Mutating a nanobody against a DUF4180 domain-containing protein

The target is a DUF4180 domain-containing protein from Pseudomonadota.

Target sequence: MSDVITTLGNLRVWSCDPNGQHISTEADVNSLIGTAFGERADLVALPAVRLAQNFFDLQTGFAGLLVQKFVNYQLRLAVLGDISSACERSRALKDFVYESNLGSSCWFLGDLEDLGRKLV

Starting nanobody, numbered sequentially along the chain: QVQLVESGGGLVQAGGSLRLSCAASGSFSSDDDYGWYRQAPGKQRELVAAILSGDQELYADSVKGRFTLSRDNAKNTVYLQMNSLKPEDTAVYYCNVAAGGFYWGQGTQVTVSS

Every structure and binding outcome here comes from computational prediction, not measurement.

Trial 1. With tyrosine in place of Leu58 in the binder's CDR2, binding is predicted to weaken relative to the parent, here the starting design. Leu58 lies against a hydrophobic patch formed by the target's Ile33, Phe37 and Tyr73. The variant has no reliable pose, so I can only infer that a larger, polar-tipped ring fits there poorly. Leu58 stays.

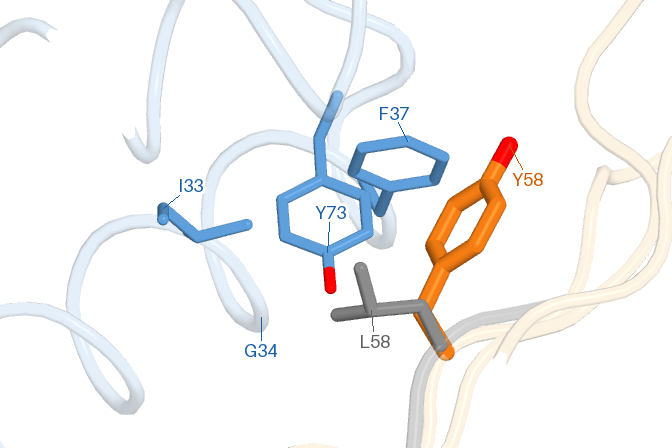
Tyrosine in place of Leu58, overlaid on the parent's pose near the target's Ile33, Phe37 and Tyr73, with the old side chain gray, the new one orange and target residues blue. The close-ups each come from a single predicted structure, whose polar contacts are dashed; the text goes by what most predictions agree on, which may be fewer bonds.

Trial 2. With leucine in place of Asp33 in CDR1, estimated affinity falls far below the parent's. Although close to the like-charged Glu26 of the target, Asp33 forms a salt bridge with its Lys69 and both touches and hydrogen-bonds to its Tyr73. The variant's pose is uncertain, but leucine can make neither polar interaction, which probably explains the loss. Asp33 stays.

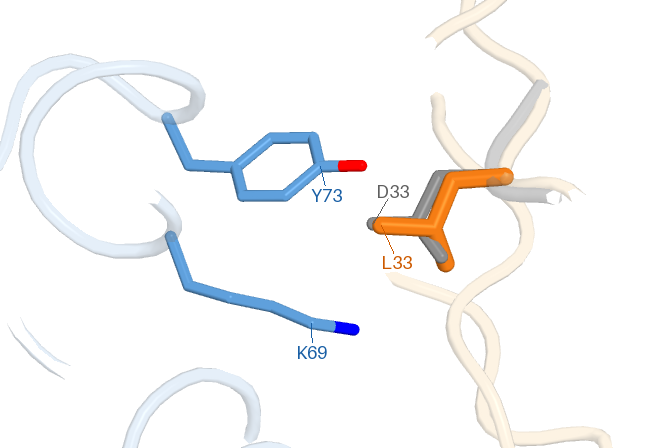
Leucine in place of Asp33, overlaid on the parent's pose beside the target's Lys69 and Tyr73.

Trial 3. Given glutamate in place of Asp33, asparagine in place of Gln56 and valine in place of Leu58, the nanobody is predicted to bind more loosely. These conservative mutations lengthen the acid that meets the target's Lys69 and shorten the CDR2 side chains facing its Asn30 and Phe37. No dependable pose emerges, and I cannot separate their effects. The parent stands.

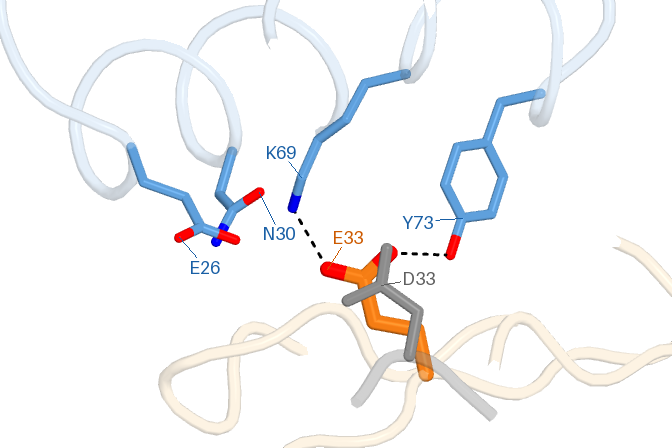
Glutamate in place of Asp33, with the target's Glu26, Asn30, Lys69 and Tyr73.

Trial 4. After isoleucine goes in place of Ala98 in CDR3, predicted binding improves. Alanine only grazes the target's Asn72, whereas isoleucine rests against both Asn72 and Tyr73, presumably filling spare room. The binder's Asn96 also gains a hydrogen bond to Asn72, and its Phe102 reaches the target's Gln68, though Leu58 loses touch with the target's Ile33. This variant becomes the parent.

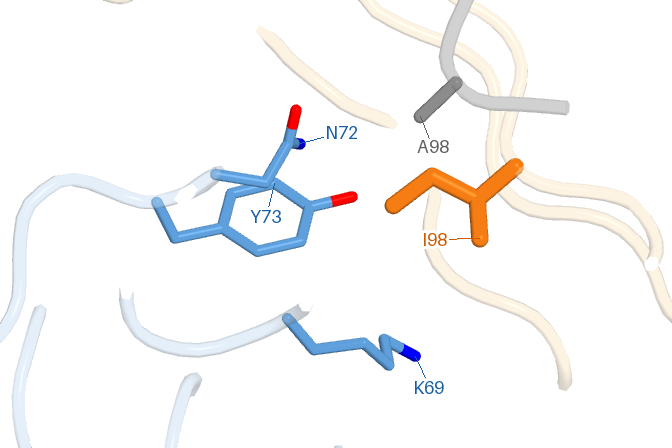
Isoleucine in place of Ala98, with the target's Lys69, Asn72 and Tyr73.

Trial 5. If we put isoleucine in place of Gln56 in CDR2, the prediction is stronger binding. In the current parent, glutamine merely brushes the target's Asn30, Ser31 and Gly34. Isoleucine settles against Asn30, and the binder's Leu58 regains the target's Ile33. A branched, less flexible side chain may simply sit better on this helix. Ile56 is carried forward.

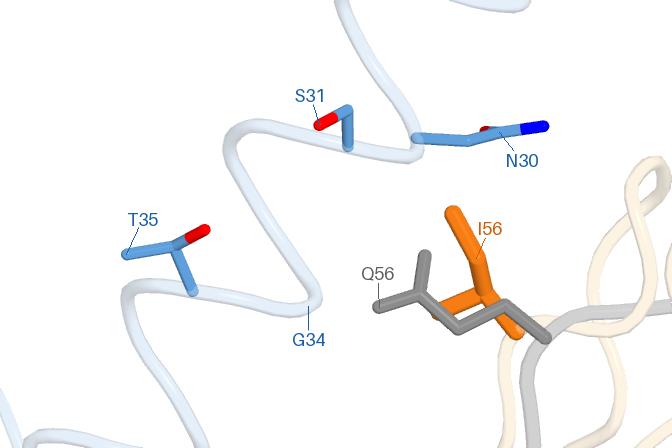
Isoleucine in place of Gln56, with the target's Asn30, Ser31, Gly34 and Thr35.

Trial 6. The variant with glutamate in place of Asp33, asparagine in place of Gly54 and glutamate in place of Phe102 has a higher estimated affinity than the parent. Glu33 keeps the salt bridge to the target's Lys69 and the hydrogen bond to its Tyr73, though it no longer lies against the ring. Asn54 in CDR2 touches and hydrogen-bonds to the target's Asn30, where glycine offered nothing steady. Glu102 in CDR3 gives up phenylalanine's contacts with the target's Gln68 and Asn72.

Elsewhere, the binder's Ser53 and Lys64 gain hydrogen bonds to the target's Glu26 and Phe37 backbone, respectively, while a few other contacts lapse. No mutation can be credited alone, and all three enter the parent.

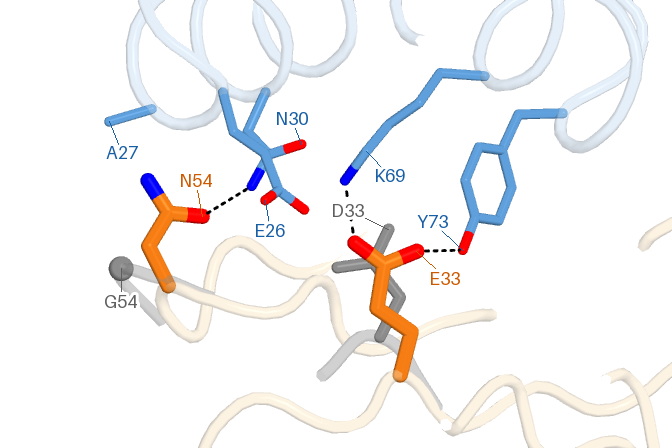
Glutamate in place of Asp33 and asparagine in place of Gly54, with the target's Glu26, Asn30, Lys69 and Tyr73.

Trial 7. With valine in place of Leu58, the nanobody is expected to bind much like the parent. Valine still reaches the target's Phe37 but not its Ile33 or Tyr73. The binder's Leu52 and Glu33, respectively, pick up those contacts, which may offset the shorter side chain. The parent is unchanged.

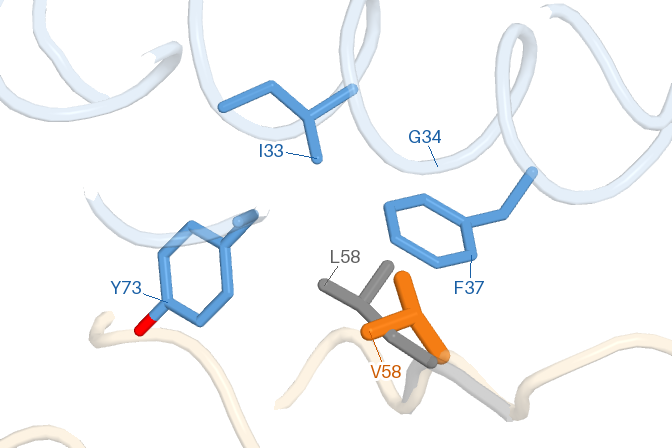
Valine in place of Leu58, with the target's Ile33, Phe37 and Tyr73.

Trial 8. After glutamine goes in place of Glu102, predicted binding is essentially unchanged. Glutamate has no lasting contact and glutamine only skims the target's Asn72, so removing this charge seems to matter little by itself. The mutation is not adopted.

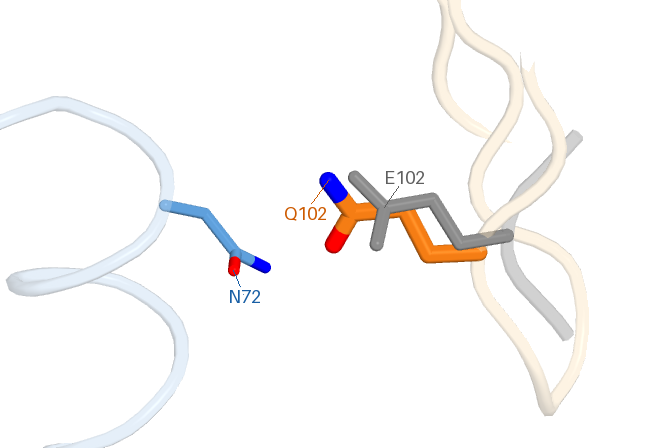
Glutamine in place of Glu102, with the target's Asn72.

Trial 9. If CDR2 takes proline in place of Ala50, leucine in place of Ile56 and glycine in place of Tyr59, binding is predicted to suffer badly. In the parent, Ala50 meets the target's Tyr73, Ile56 its Asn30, and Tyr59 just reaches its Phe37. The variant cannot be placed with confidence. Proline and glycine might disturb the strands supporting the loop, but that is conjecture. We keep the parent.

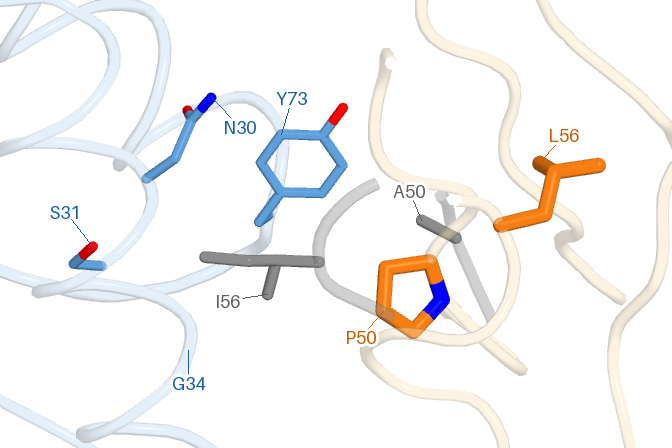
Leucine in place of Ile56 and proline in place of Ala50, overlaid on the parent's pose near the target's Asn30, Gly34 and Tyr73.

Trial 10. With isoleucine in place of Phe28 in CDR1, estimated affinity stays close to the parent's. Neither side chain engages the target steadily, so the swap has little to act on. Phe28 stays.

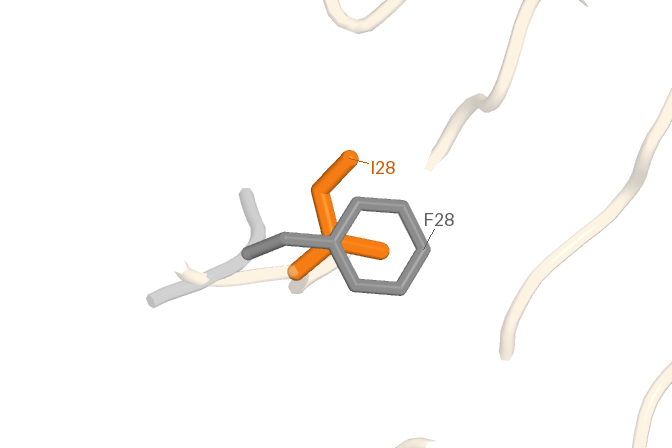
Isoleucine in place of Phe28, with no target residue near enough to draw.

Trial 11. Given asparagine in place of Ser53, isoleucine in place of Glu57 and valine in place of Leu58, all in CDR2, the modelled binding is looser. Asn53 keeps serine's hydrogen bonds to the target's Glu26 and Asn30, and position 57 stays out of contact. Val58 again retains only the target's Phe37. Since valine alone was neutral, I suspect the other mutations or the combination, though the contacts show no clear cause. None is kept.

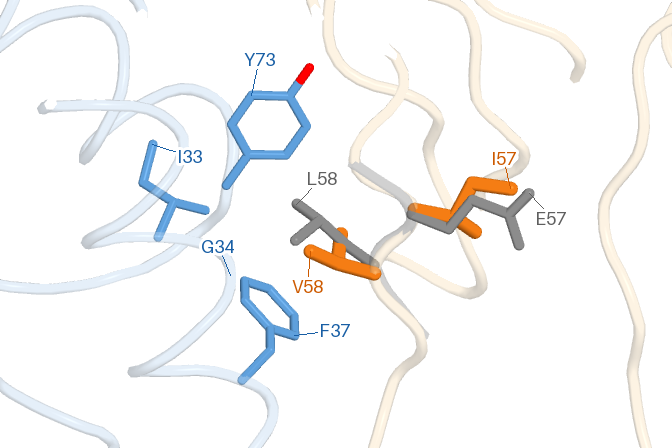
Valine in place of Leu58 and isoleucine in place of Glu57, with the target's Ile33, Phe37 and Tyr73.

Trial 12. With aspartate in place of Asn54, glycine in place of Asp55 and valine in place of Leu58, predicted binding drops. Asp54 preserves the contact and hydrogen bond with the target's Asn30, position 55 touches nothing steadily, and Val58 behaves as before. The contacts leave the drop unexplained, although shifting a charge or loosening the CDR2 turn could contribute. The parent stands.

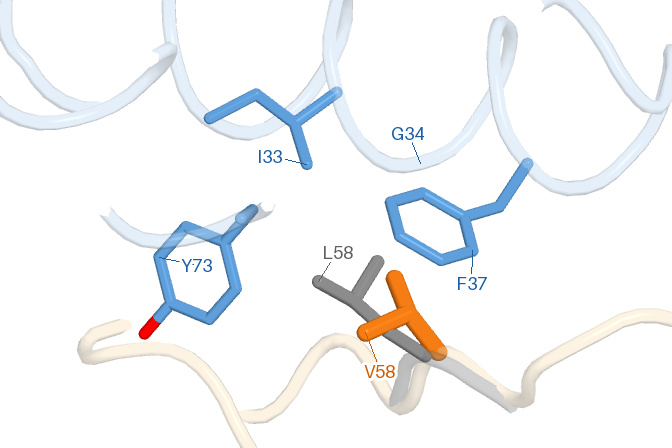
Valine in place of Leu58, with the target's Ile33, Gly34, Phe37 and Tyr73.

Trial 13. If we combine alanine in place of Asp32, valine in place of Leu58 and glutamine in place of Glu102, binding is predicted to improve. Gln102 now hydrogen-bonds to the target's Asn72. Val58 holds the target's Phe37, while the binder's Leu52 and Glu33 again cover the target's Ile33 and Tyr73. Position 32, in CDR1, makes no steady contact either way.

Val58 and Gln102 were each neutral alone, so the gain may come from Ala32 or from the combination. Shedding negative charge could suit a target surface bearing Glu26, but that is inference. All three are carried forward.

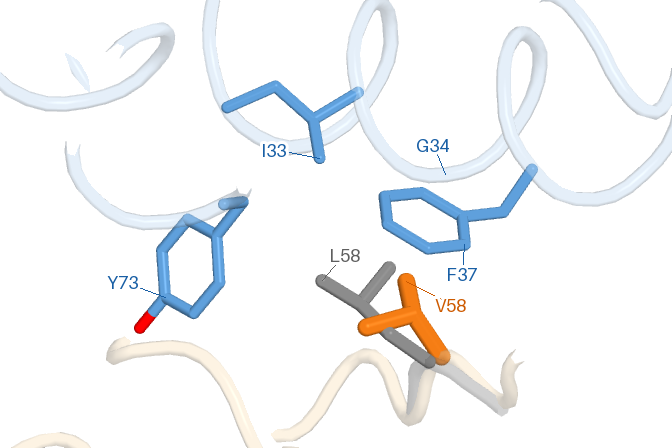
Valine in place of Leu58, beside the target's Ile33, Phe37 and Tyr73.

Trial 14. The variant with leucine in place of Ser53, glutamine in place of Ile56 and tryptophan in place of Val58 has a far lower estimated affinity than the parent. There is no trustworthy pose, but each mutation is suspect. Leucine cannot reproduce serine's side-chain hydrogen bonding at the target's Glu26 and Asn30, glutamine undoes the gain of trial 5, and tryptophan puts a large ring where tyrosine fared poorly. The parent stays.

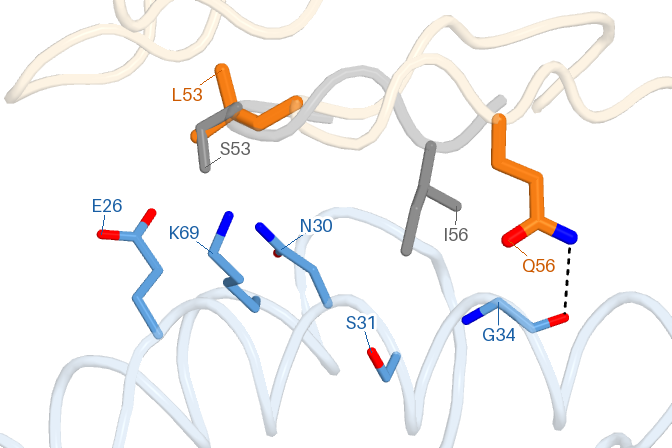
Glutamine in place of Ile56 and leucine in place of Ser53, with the target's Glu26, Asn30, Gly34 and Lys69.

Trial 15. With glutamine in place of Tyr59, the nanobody is predicted to bind about as well as the parent. Both residues make only glancing contact with the target's Phe37, so the ring appears to add little. Tyr59 stays.

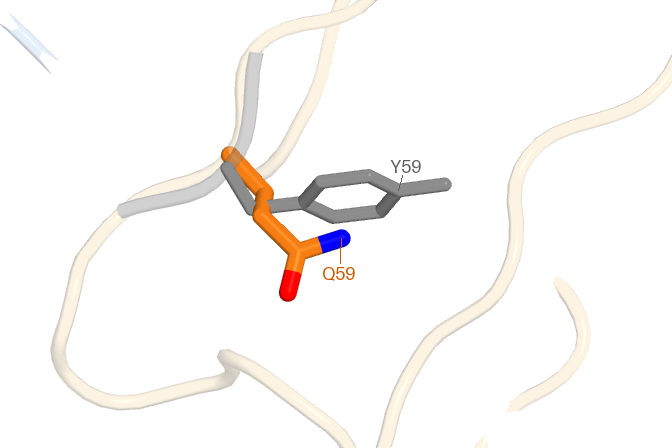
Glutamine in place of Tyr59, with no target residue near enough to draw.

Trial 16. With methionine in place of Tyr34, asparagine in place of Ile56 and tyrosine in place of Gln102, computed binding is greatly reduced. Asn56 hardly reaches the target's Asn30, and the binder's Asn54 loses its hydrogen bond there. Tyr102 trades a hydrogen bond to the target's Asn72 for contact with Gln68 and Asn72, while the binder's Ile98 and Glu33 lose their packing against the target's Asn72 and Tyr73. Position 34, in CDR1, has no steady contact but might support the loops. Blame cannot be apportioned, and none is kept.

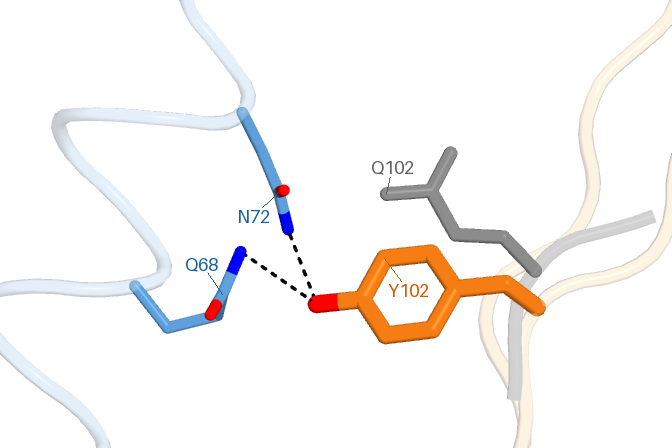
Tyrosine in place of Gln102, with the target's Gln68 and Asn72.

Trial 17. If CDR2 takes tyrosine in place of Ala50, methionine in place of Leu52 and asparagine in place of Ser53, the prediction is much weaker binding. Each keeps its predecessor's target partners: Tyr73 for position 50; Asn30, Ile33 and Tyr73 for 52; Glu26 and Asn30 for 53. Val58 gains contact with the target's Tyr73, but Glu33 stops lying against that ring and Gln102 loses its hydrogen bond. Crowding is plausible, though the contacts hardly explain so large a loss. The parent is retained.

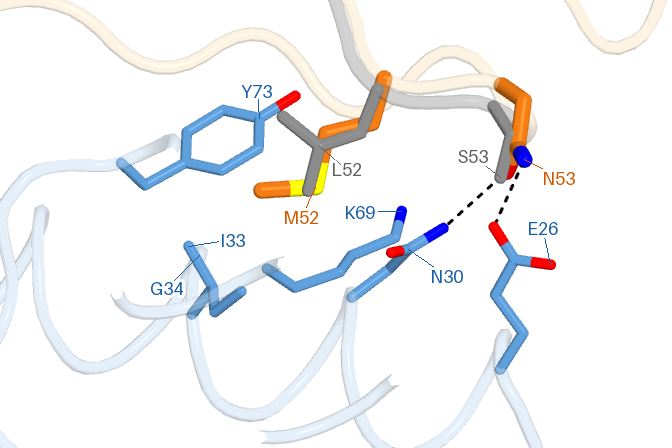
Methionine in place of Leu52 and asparagine in place of Ser53, with the target's Glu26, Asn30, Ile33 and Tyr73.

Trial 18. With alanine in place of Asn54, isoleucine in place of Val58 and glycine in place of Ile98, estimated affinity is close to the parent's. Ala54 lets go of the target's Asn30, Ser53 loses its hydrogen bonds, Glu33 eases off the target's Tyr73, and Gly98 scarcely reaches its Asn72. In return, Ile58 spans the target's Ile33, Phe37 and Tyr73, and the binder's Ala99 meets that Tyr73 and hydrogen-bonds through its backbone to Asn72. Gains and losses seem to cancel, and the parent stays.

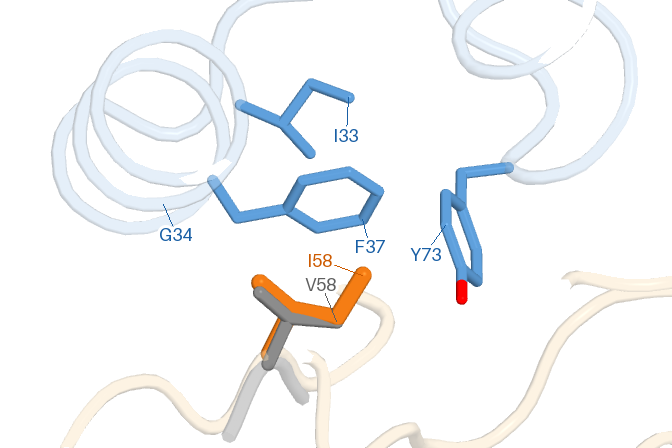
Isoleucine in place of Val58, with the target's Ile33, Phe37 and Tyr73.

The best design comes from trial 13. It carries Ala32, Glu33, Asn54, Ile56, Val58, Ile98 and Gln102, has a confidently modelled interface, and is predicted to bind far better than the starting nanobody.

Final sequence: QVQLVESGGGLVQAGGSLRLSCAASGSFSSDAEYGWYRQAPGKQRELVAAILSNDIEVYADSVKGRFTLSRDNAKNTVYLQMNSLKPEDTAVYYCNVIAGGQYWGQGTQVTVSS

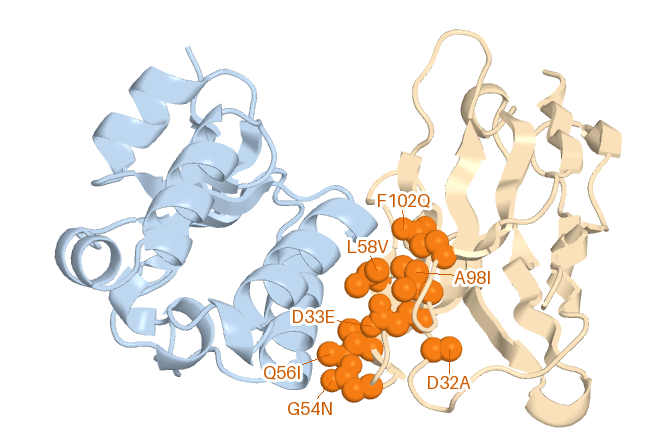
The final complex, with the target pale blue, the binder pale orange and side chains that differ from the start as orange spheres.

Against this mostly helical site, the predictions favor an acid at binder position 33, pairing with the target's Lys69 and hydrogen-bonding to its Tyr73. They favor small or medium aliphatic side chains over the target's Ile33, Phe37 and Tyr73, supplied by the binder's Leu47, Ala50, Leu52 and valine, leucine or probably isoleucine at 58.

Around the target's Glu26 and Asn30, the favored arrangement is the binder's polar Ser53 and Asn54 with isoleucine at 56. At the target's Asn72, it is isoleucine at binder position 98 and a hydrogen bond from Gln102, although trial 18 suggests that neighbouring residues can compensate for changes at 54 and 98. The framework contributes too, though it was never varied: the binder's Tyr37, Arg45 and Leu47 hydrogen-bond at the target's Asn72 and Gln74, and its Asp61 pairs with the target's Arg40.

The predictions argue most directly against leucine at binder position 33 and tyrosine at 58. With less certainty, since these came in combinations, they disfavor tryptophan at 58, proline or tyrosine at 50, larger residues at 53, and giving up isoleucine at 56.